User: Which surface does this minibinder cover on its target, a DUF3795 domain-containing protein from the Terrabacteria group?

Target: MAEKMIAYCGLVCTECPAYLATQADDMEALERVAARWSEEFHAPITAAYCLCDGCLSDGGRLCGHCAECEVRACAIARGLVNCAHCDDYGCEKITGFFKFAPGAKATLEEIRKAL

Starting binder: GAHHLVEPYLRLKTKREKVEFARKVLRNAERFVREGSGAGMRAFISEEILSEIFEHEFRGSSLARRLKRALKKAENAEEDLRVLKEFYRKMVAN

Advisor: It covers the target's Glu39 to Ile45 stretch, the area around His65 and Glu68, and a helix bearing Phe97, Lys99 and Phe100. All structures and binding effects here come from computational prediction, not experiment. Each step makes substitutions in the baseline, the best binder so far.

User: Is F21H/K24H a gain-of-affinity pair?

Advisor: Yes, predicted affinity improves, making this the baseline. Both positions, in the binder's second helix, still pack against target His42, but His21 adds a hydrogen bond to that residue's backbone and His24 one to the backbone of target Glu39. Rings that also form hydrogen bonds may suit this polar edge.

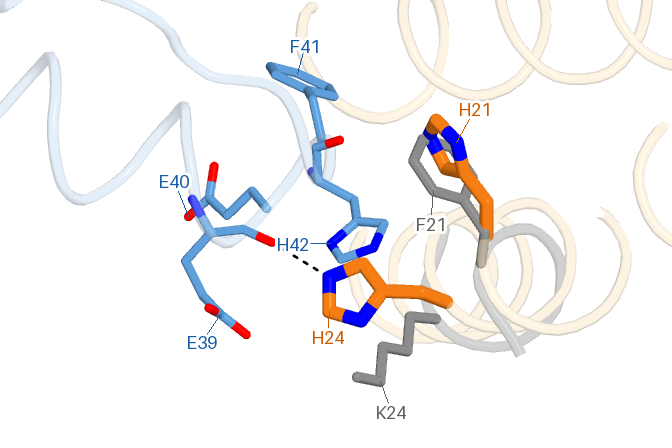
F21H/K24H near target Glu39 and His42, with old side chains gray, new ones orange and target residues blue. These views use one predicted model apiece and draw its polar contacts as dashes; the text counts only contacts that most of the models share.

User: What's the binding outcome of D80T?

Advisor: A predicted improvement, which carries forward. In the binder's fifth helix, Thr80 gives up aspartate's salt bridge to target Lys99 but still touches Phe100. An uncharged side chain may sit more comfortably beside that ring. Elsewhere, binder Asn28 gains a hydrogen bond to the target's Glu39 backbone, while His21 loses its own.

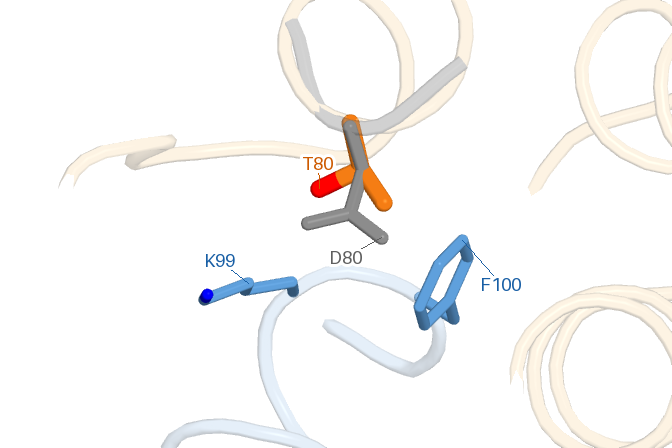
D80T beside target Lys99 and Phe100.

User: Does H21F/H24K improve or worsen binding?

Advisor: It worsens predicted binding greatly, so the histidines stay. The restored original residues still meet target His42, but binder positions 24 and 28 lose their hydrogen bonds to the Glu39 backbone. The histidine pair appears valuable, though their individual shares are unresolved.

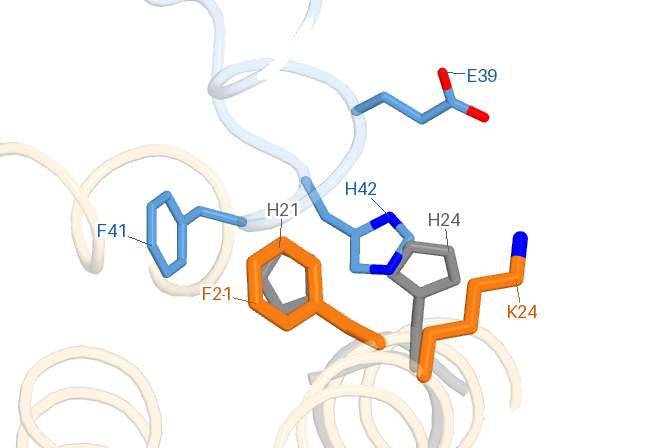
H21F/H24K near target Glu39 and His42.

User: Does S37N/F44Y make this a better binder?

Advisor: No, a far worse one in the prediction. In the baseline, the binder's loop residue Ser37 grazes target Pro102, and Phe44, in the third helix, rests against target Gly96, Phe97 and Phe100. The variant cannot be placed reliably, so contacts cannot show which substitution is responsible.

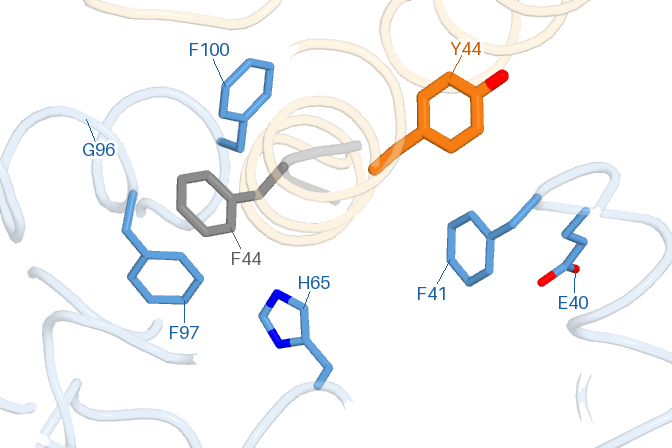
F44Y, overlaid on the baseline pose, near target Gly96, Phe97 and Phe100.

User: Can E48F/A77M be regarded as beneficial?

Advisor: No, it is predicted to be detrimental. Binder Glu48 hydrogen-bonds to target His65, whereas phenylalanine there finds no stable partner. Met77 merely retains alanine's contacts with target Lys99 and Phe100. Weakened hydrogen bonds elsewhere may contribute, and neither substitution can be singled out.

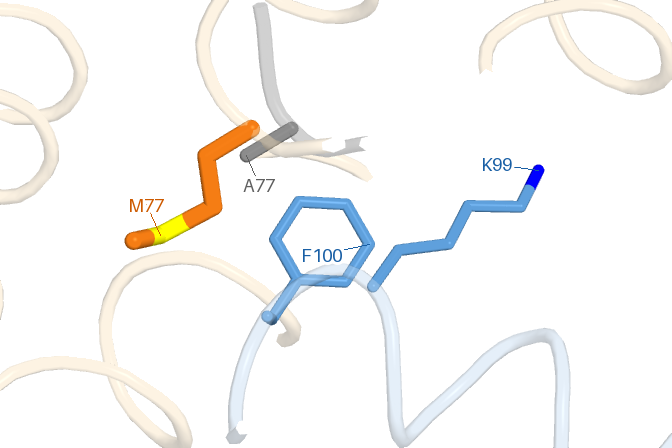
A77M beside target Lys99 and Phe100.

User: Which binds more tightly, the L5R variant or the baseline?

Advisor: The baseline, by prediction. Leu5, in the binder's first helix, lies against target Ile45. Arginine hydrogen-bonds to target His65 instead, and binder His3 and His4 lose their backbone bonds to Glu68. A nonpolar contact here probably helps seat the binder's N-terminus.

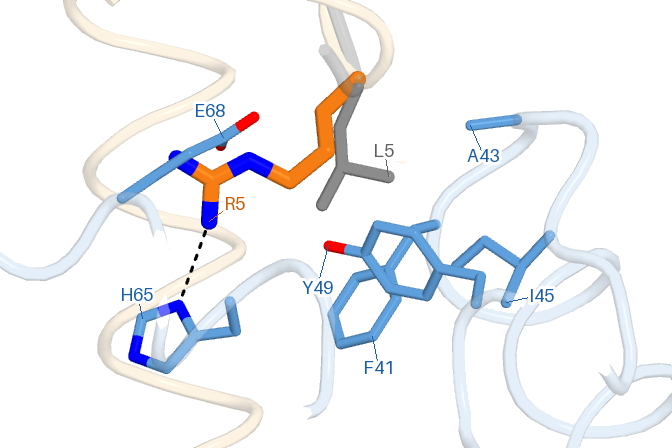
L5R among target Ile45, Tyr49, His65 and Glu68.

User: Does E47L/A74L bring a gain in affinity?

Advisor: No, predicted affinity is essentially unchanged, so the baseline stays. Binder Leu47 touches target Phe100 as glutamate does, while Leu74, in a loop, loses alanine's backbone hydrogen bond to target Lys99. Gains and losses may cancel.

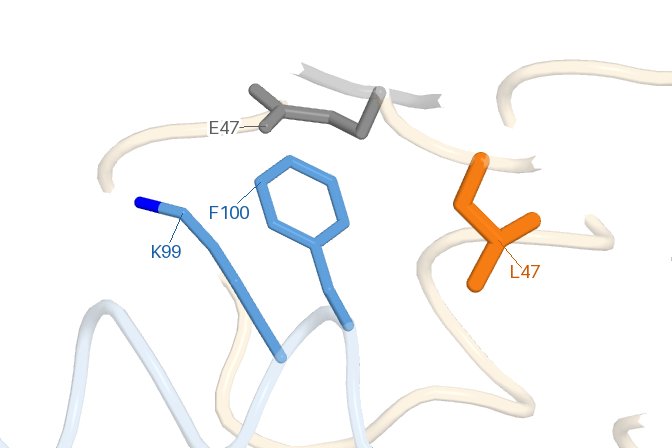
E47L near target Lys99 and Phe100.

User: What's the outcome of A29M/E47M?

Advisor: An improvement in modelled binding, and both are kept. Binder Ala29 has no lasting target contact, but Met29 reaches Phe100, and Met47 maintains contact with the same ring. Flexible, nonpolar methionines plausibly fit around it, though the credit cannot be divided.

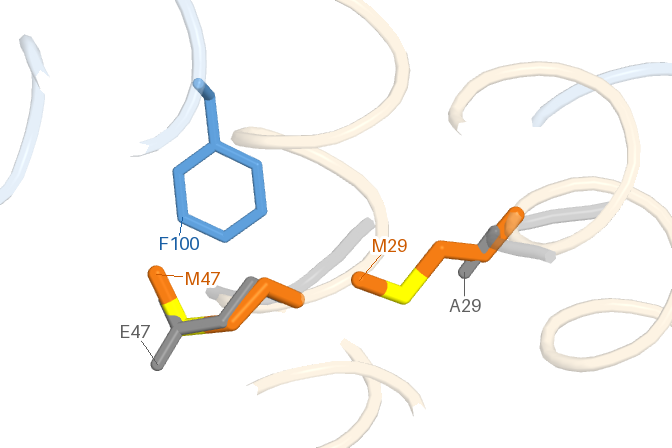
A29M/E47M around target Phe100.

User: Can you tell me whether L71Y/N76M improves or worsens binding?

Advisor: It worsens it sharply, according to the prediction. Tyr71, in the binder's fourth helix, keeps a backbone bond to target Lys99 and adds contact with Phe100, while Met76, like asparagine, only brushes Lys99. Binder Ala2 and His3 lose their bonds to target Glu68, so the added bulk may shift the whole binder.

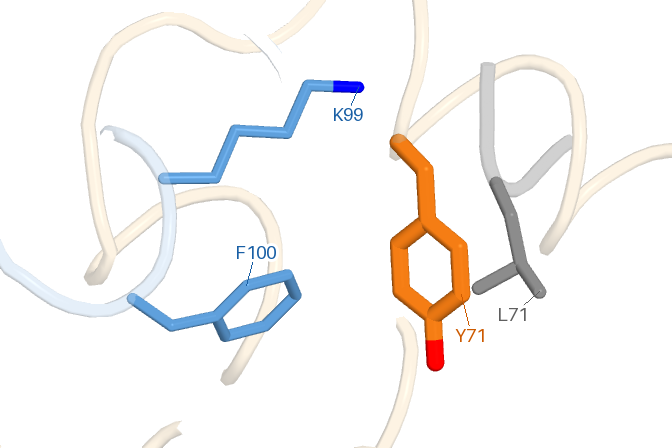
L71Y beside target Lys99 and Phe100.

User: Does E48R/E75L make a better binder?

Advisor: No, it is predicted to be no different and is not kept. Binder Arg48 loses glutamate's hydrogen bond to target His65 and only skims Glu70. Binder position 75 stays marginal to target Lys99. The His65 bond therefore seems dispensable.

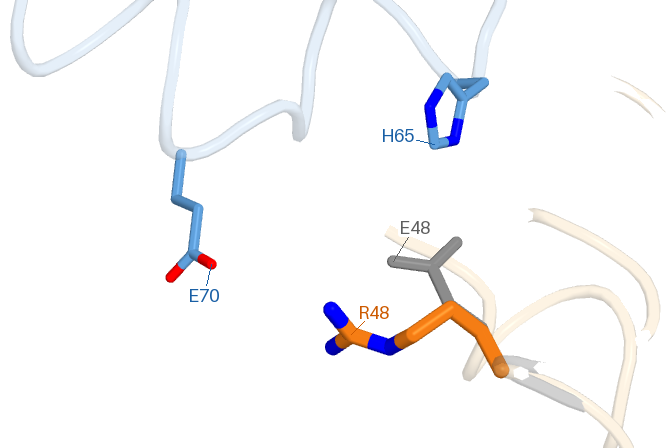
E48R near target His65 and Glu70.

User: Is M41F beneficial for engaging the target?

Advisor: No, it looks inconsequential in the model, and methionine stays. Binder Met41 touches target Leu11 and Phe97, while phenylalanine touches Leu11 and His65. Either large nonpolar side chain apparently serves.

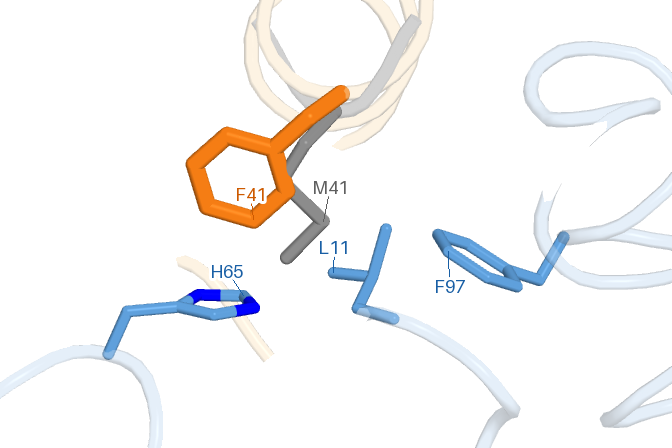
M41F among target Leu11, His65 and Phe97.

User: Compare H24F with the baseline: which binds more tightly?

Advisor: Neither; they are predicted to be equivalent, so histidine remains. Binder His24 now only packs against target His42, and phenylalanine does likewise while also touching Glu39. This suggests that a ring here can serve without a side-chain hydrogen bond.

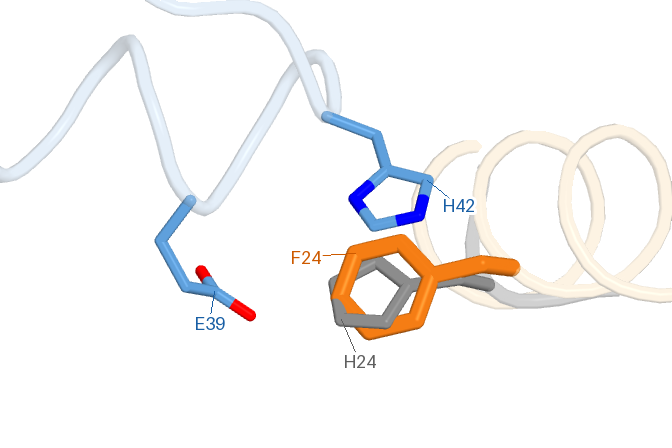
H24F beside target Glu39 and His42.

User: Is G1F/F44I a gain-of-affinity pair?

Advisor: No, it greatly reduces predicted affinity. Unlike glycine, binder Phe1 engages target His65 and Glu68, but binder Ala2 and His3 lose their bonds to Glu68. Binder Ile44 still touches target Phe97 and Phe100, though a branched chain may fit them less well than a ring. Either substitution could be responsible.

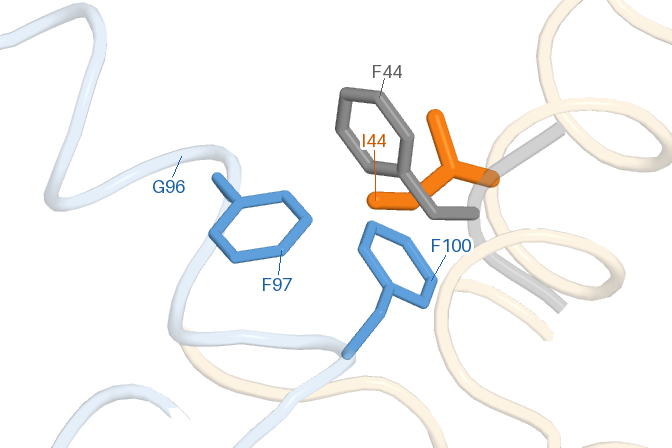
F44I near target Gly96, Phe97 and Phe100.

User: What's the binding outcome of I45V/I49L?

Advisor: No meaningful shift is predicted, and the isoleucines stay. Both positions in the binder's third helix still touch target Phe41, and Val45 retains the His65 contact. This patch seems to tolerate modest changes in aliphatic shape.

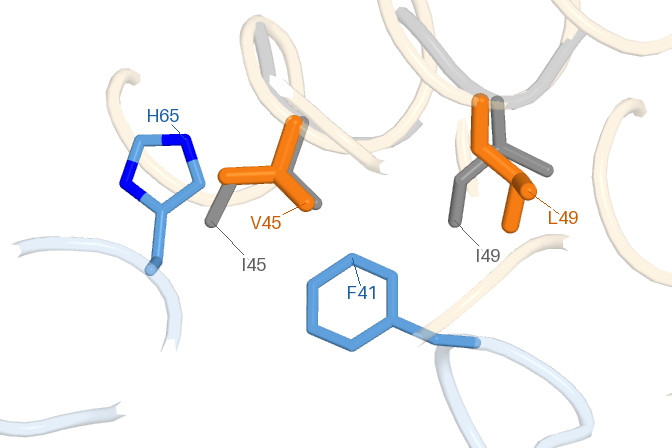
I45V/I49L against target Phe41 and His65.

User: Does V25I/G40M improve or worsen binding?

Advisor: It worsens computed binding. Both small binder residues sit at the fringe of the interface, and enlarging them brings Ile25 onto target His42 and Met40 onto Phe100. However, binder Asn28 and Arg31 lose their polar links to target Glu39, perhaps because the extra bulk displaces their helix.

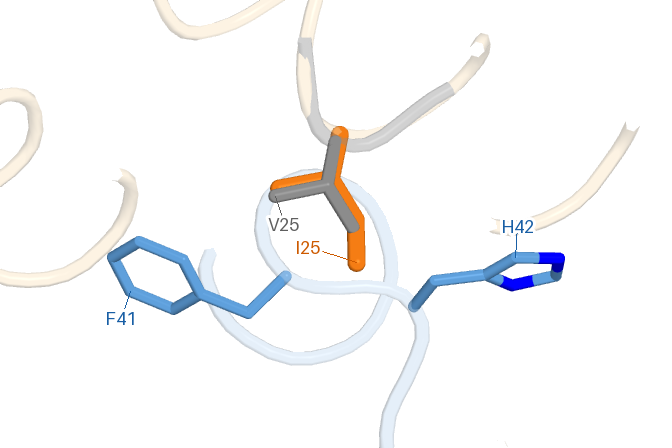
V25I near target Phe41 and His42.

User: Does F32R make the binder better?

Advisor: No, it is expected to bind about the same and is not kept. Binder position 32 trades packing against target Glu40 for a salt bridge with it, while neighboring Arg31 loses its bridge to Glu39. One charge pair may simply replace another.

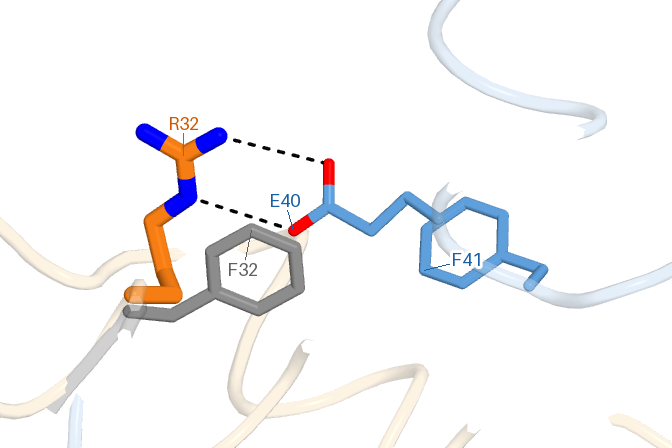
F32R near target Glu40 and Phe41.

User: Can F44Y/A77Q be regarded as beneficial?

Advisor: Yes, it is predicted to be beneficial and becomes the baseline. Binder Tyr44 preserves the aromatic contacts with target Phe97 and Phe100. Binder Gln77 still touches Phe100 and bonds to the Lys99 backbone through its side chain, where alanine uses its main chain. Neither substitution is isolated, but tyrosine is evidently acceptable here, so the S37N/F44Y result may reflect Asn37 or that combination.

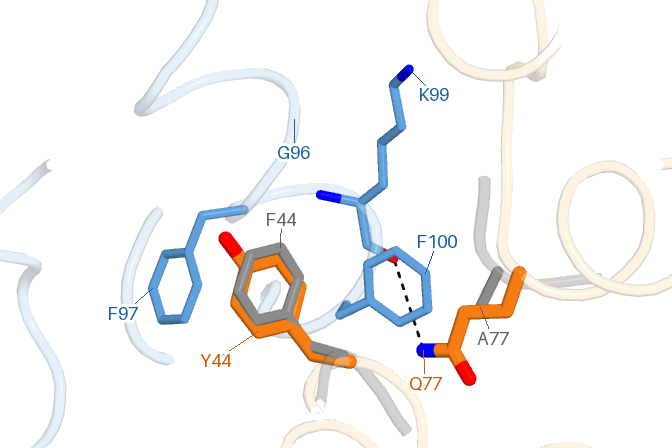
F44Y/A77Q near target Phe97, Lys99 and Phe100.

User: Which design is best overall, and what does this target want?

Advisor: The best carries F21H/K24H/A29M/F44Y/E47M/A77Q/D80T. It has a confidently modelled interface and is predicted to bind far better than the start.

Final binder: GAHHLVEPYLRLKTKREKVEHARHVLRNMERFVREGSGAGMRAYISMEILSEIFEHEFRGSSLARRLKRALKKAENQEETLRVLKEFYRKMVAN

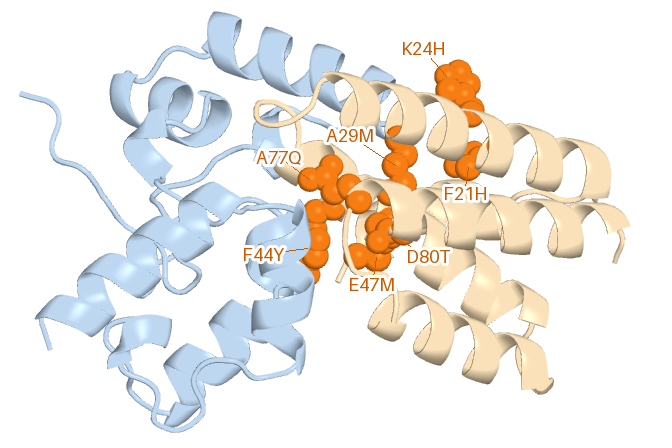
The final complex, with the target pale blue, the binder pale orange and side chains that differ from the start as orange spheres.

The predictions favor uncharged side chains around target Phe97 and Phe100: an aromatic at binder position 44, methionine at 47, glutamine at 77 and threonine at 80. Met29 arrives with Met47, although its own contact does not persist in the final model. Binder position 41 accepts methionine or phenylalanine against target Leu11, and positions 45 and 49 suit aliphatic residues against target Phe41.

At the polar edge, they favor histidine at binder position 21 and a ring at 24 against target His42, with binder Asn28, Arg31 and Arg42 engaging Glu39 and Glu40. Binder Leu5 suits target Ile45, alongside N-terminal backbone bonds to Glu68.

They disfavor arginine at binder position 5, the original pair at 21 and 24, and the combinations S37N/F44Y, E48F/A77M, L71Y/N76M, G1F/F44I and V25I/G40M. Several of these add contacts while disturbing others, so extra bulk or another charge pair is not enough to improve predicted binding.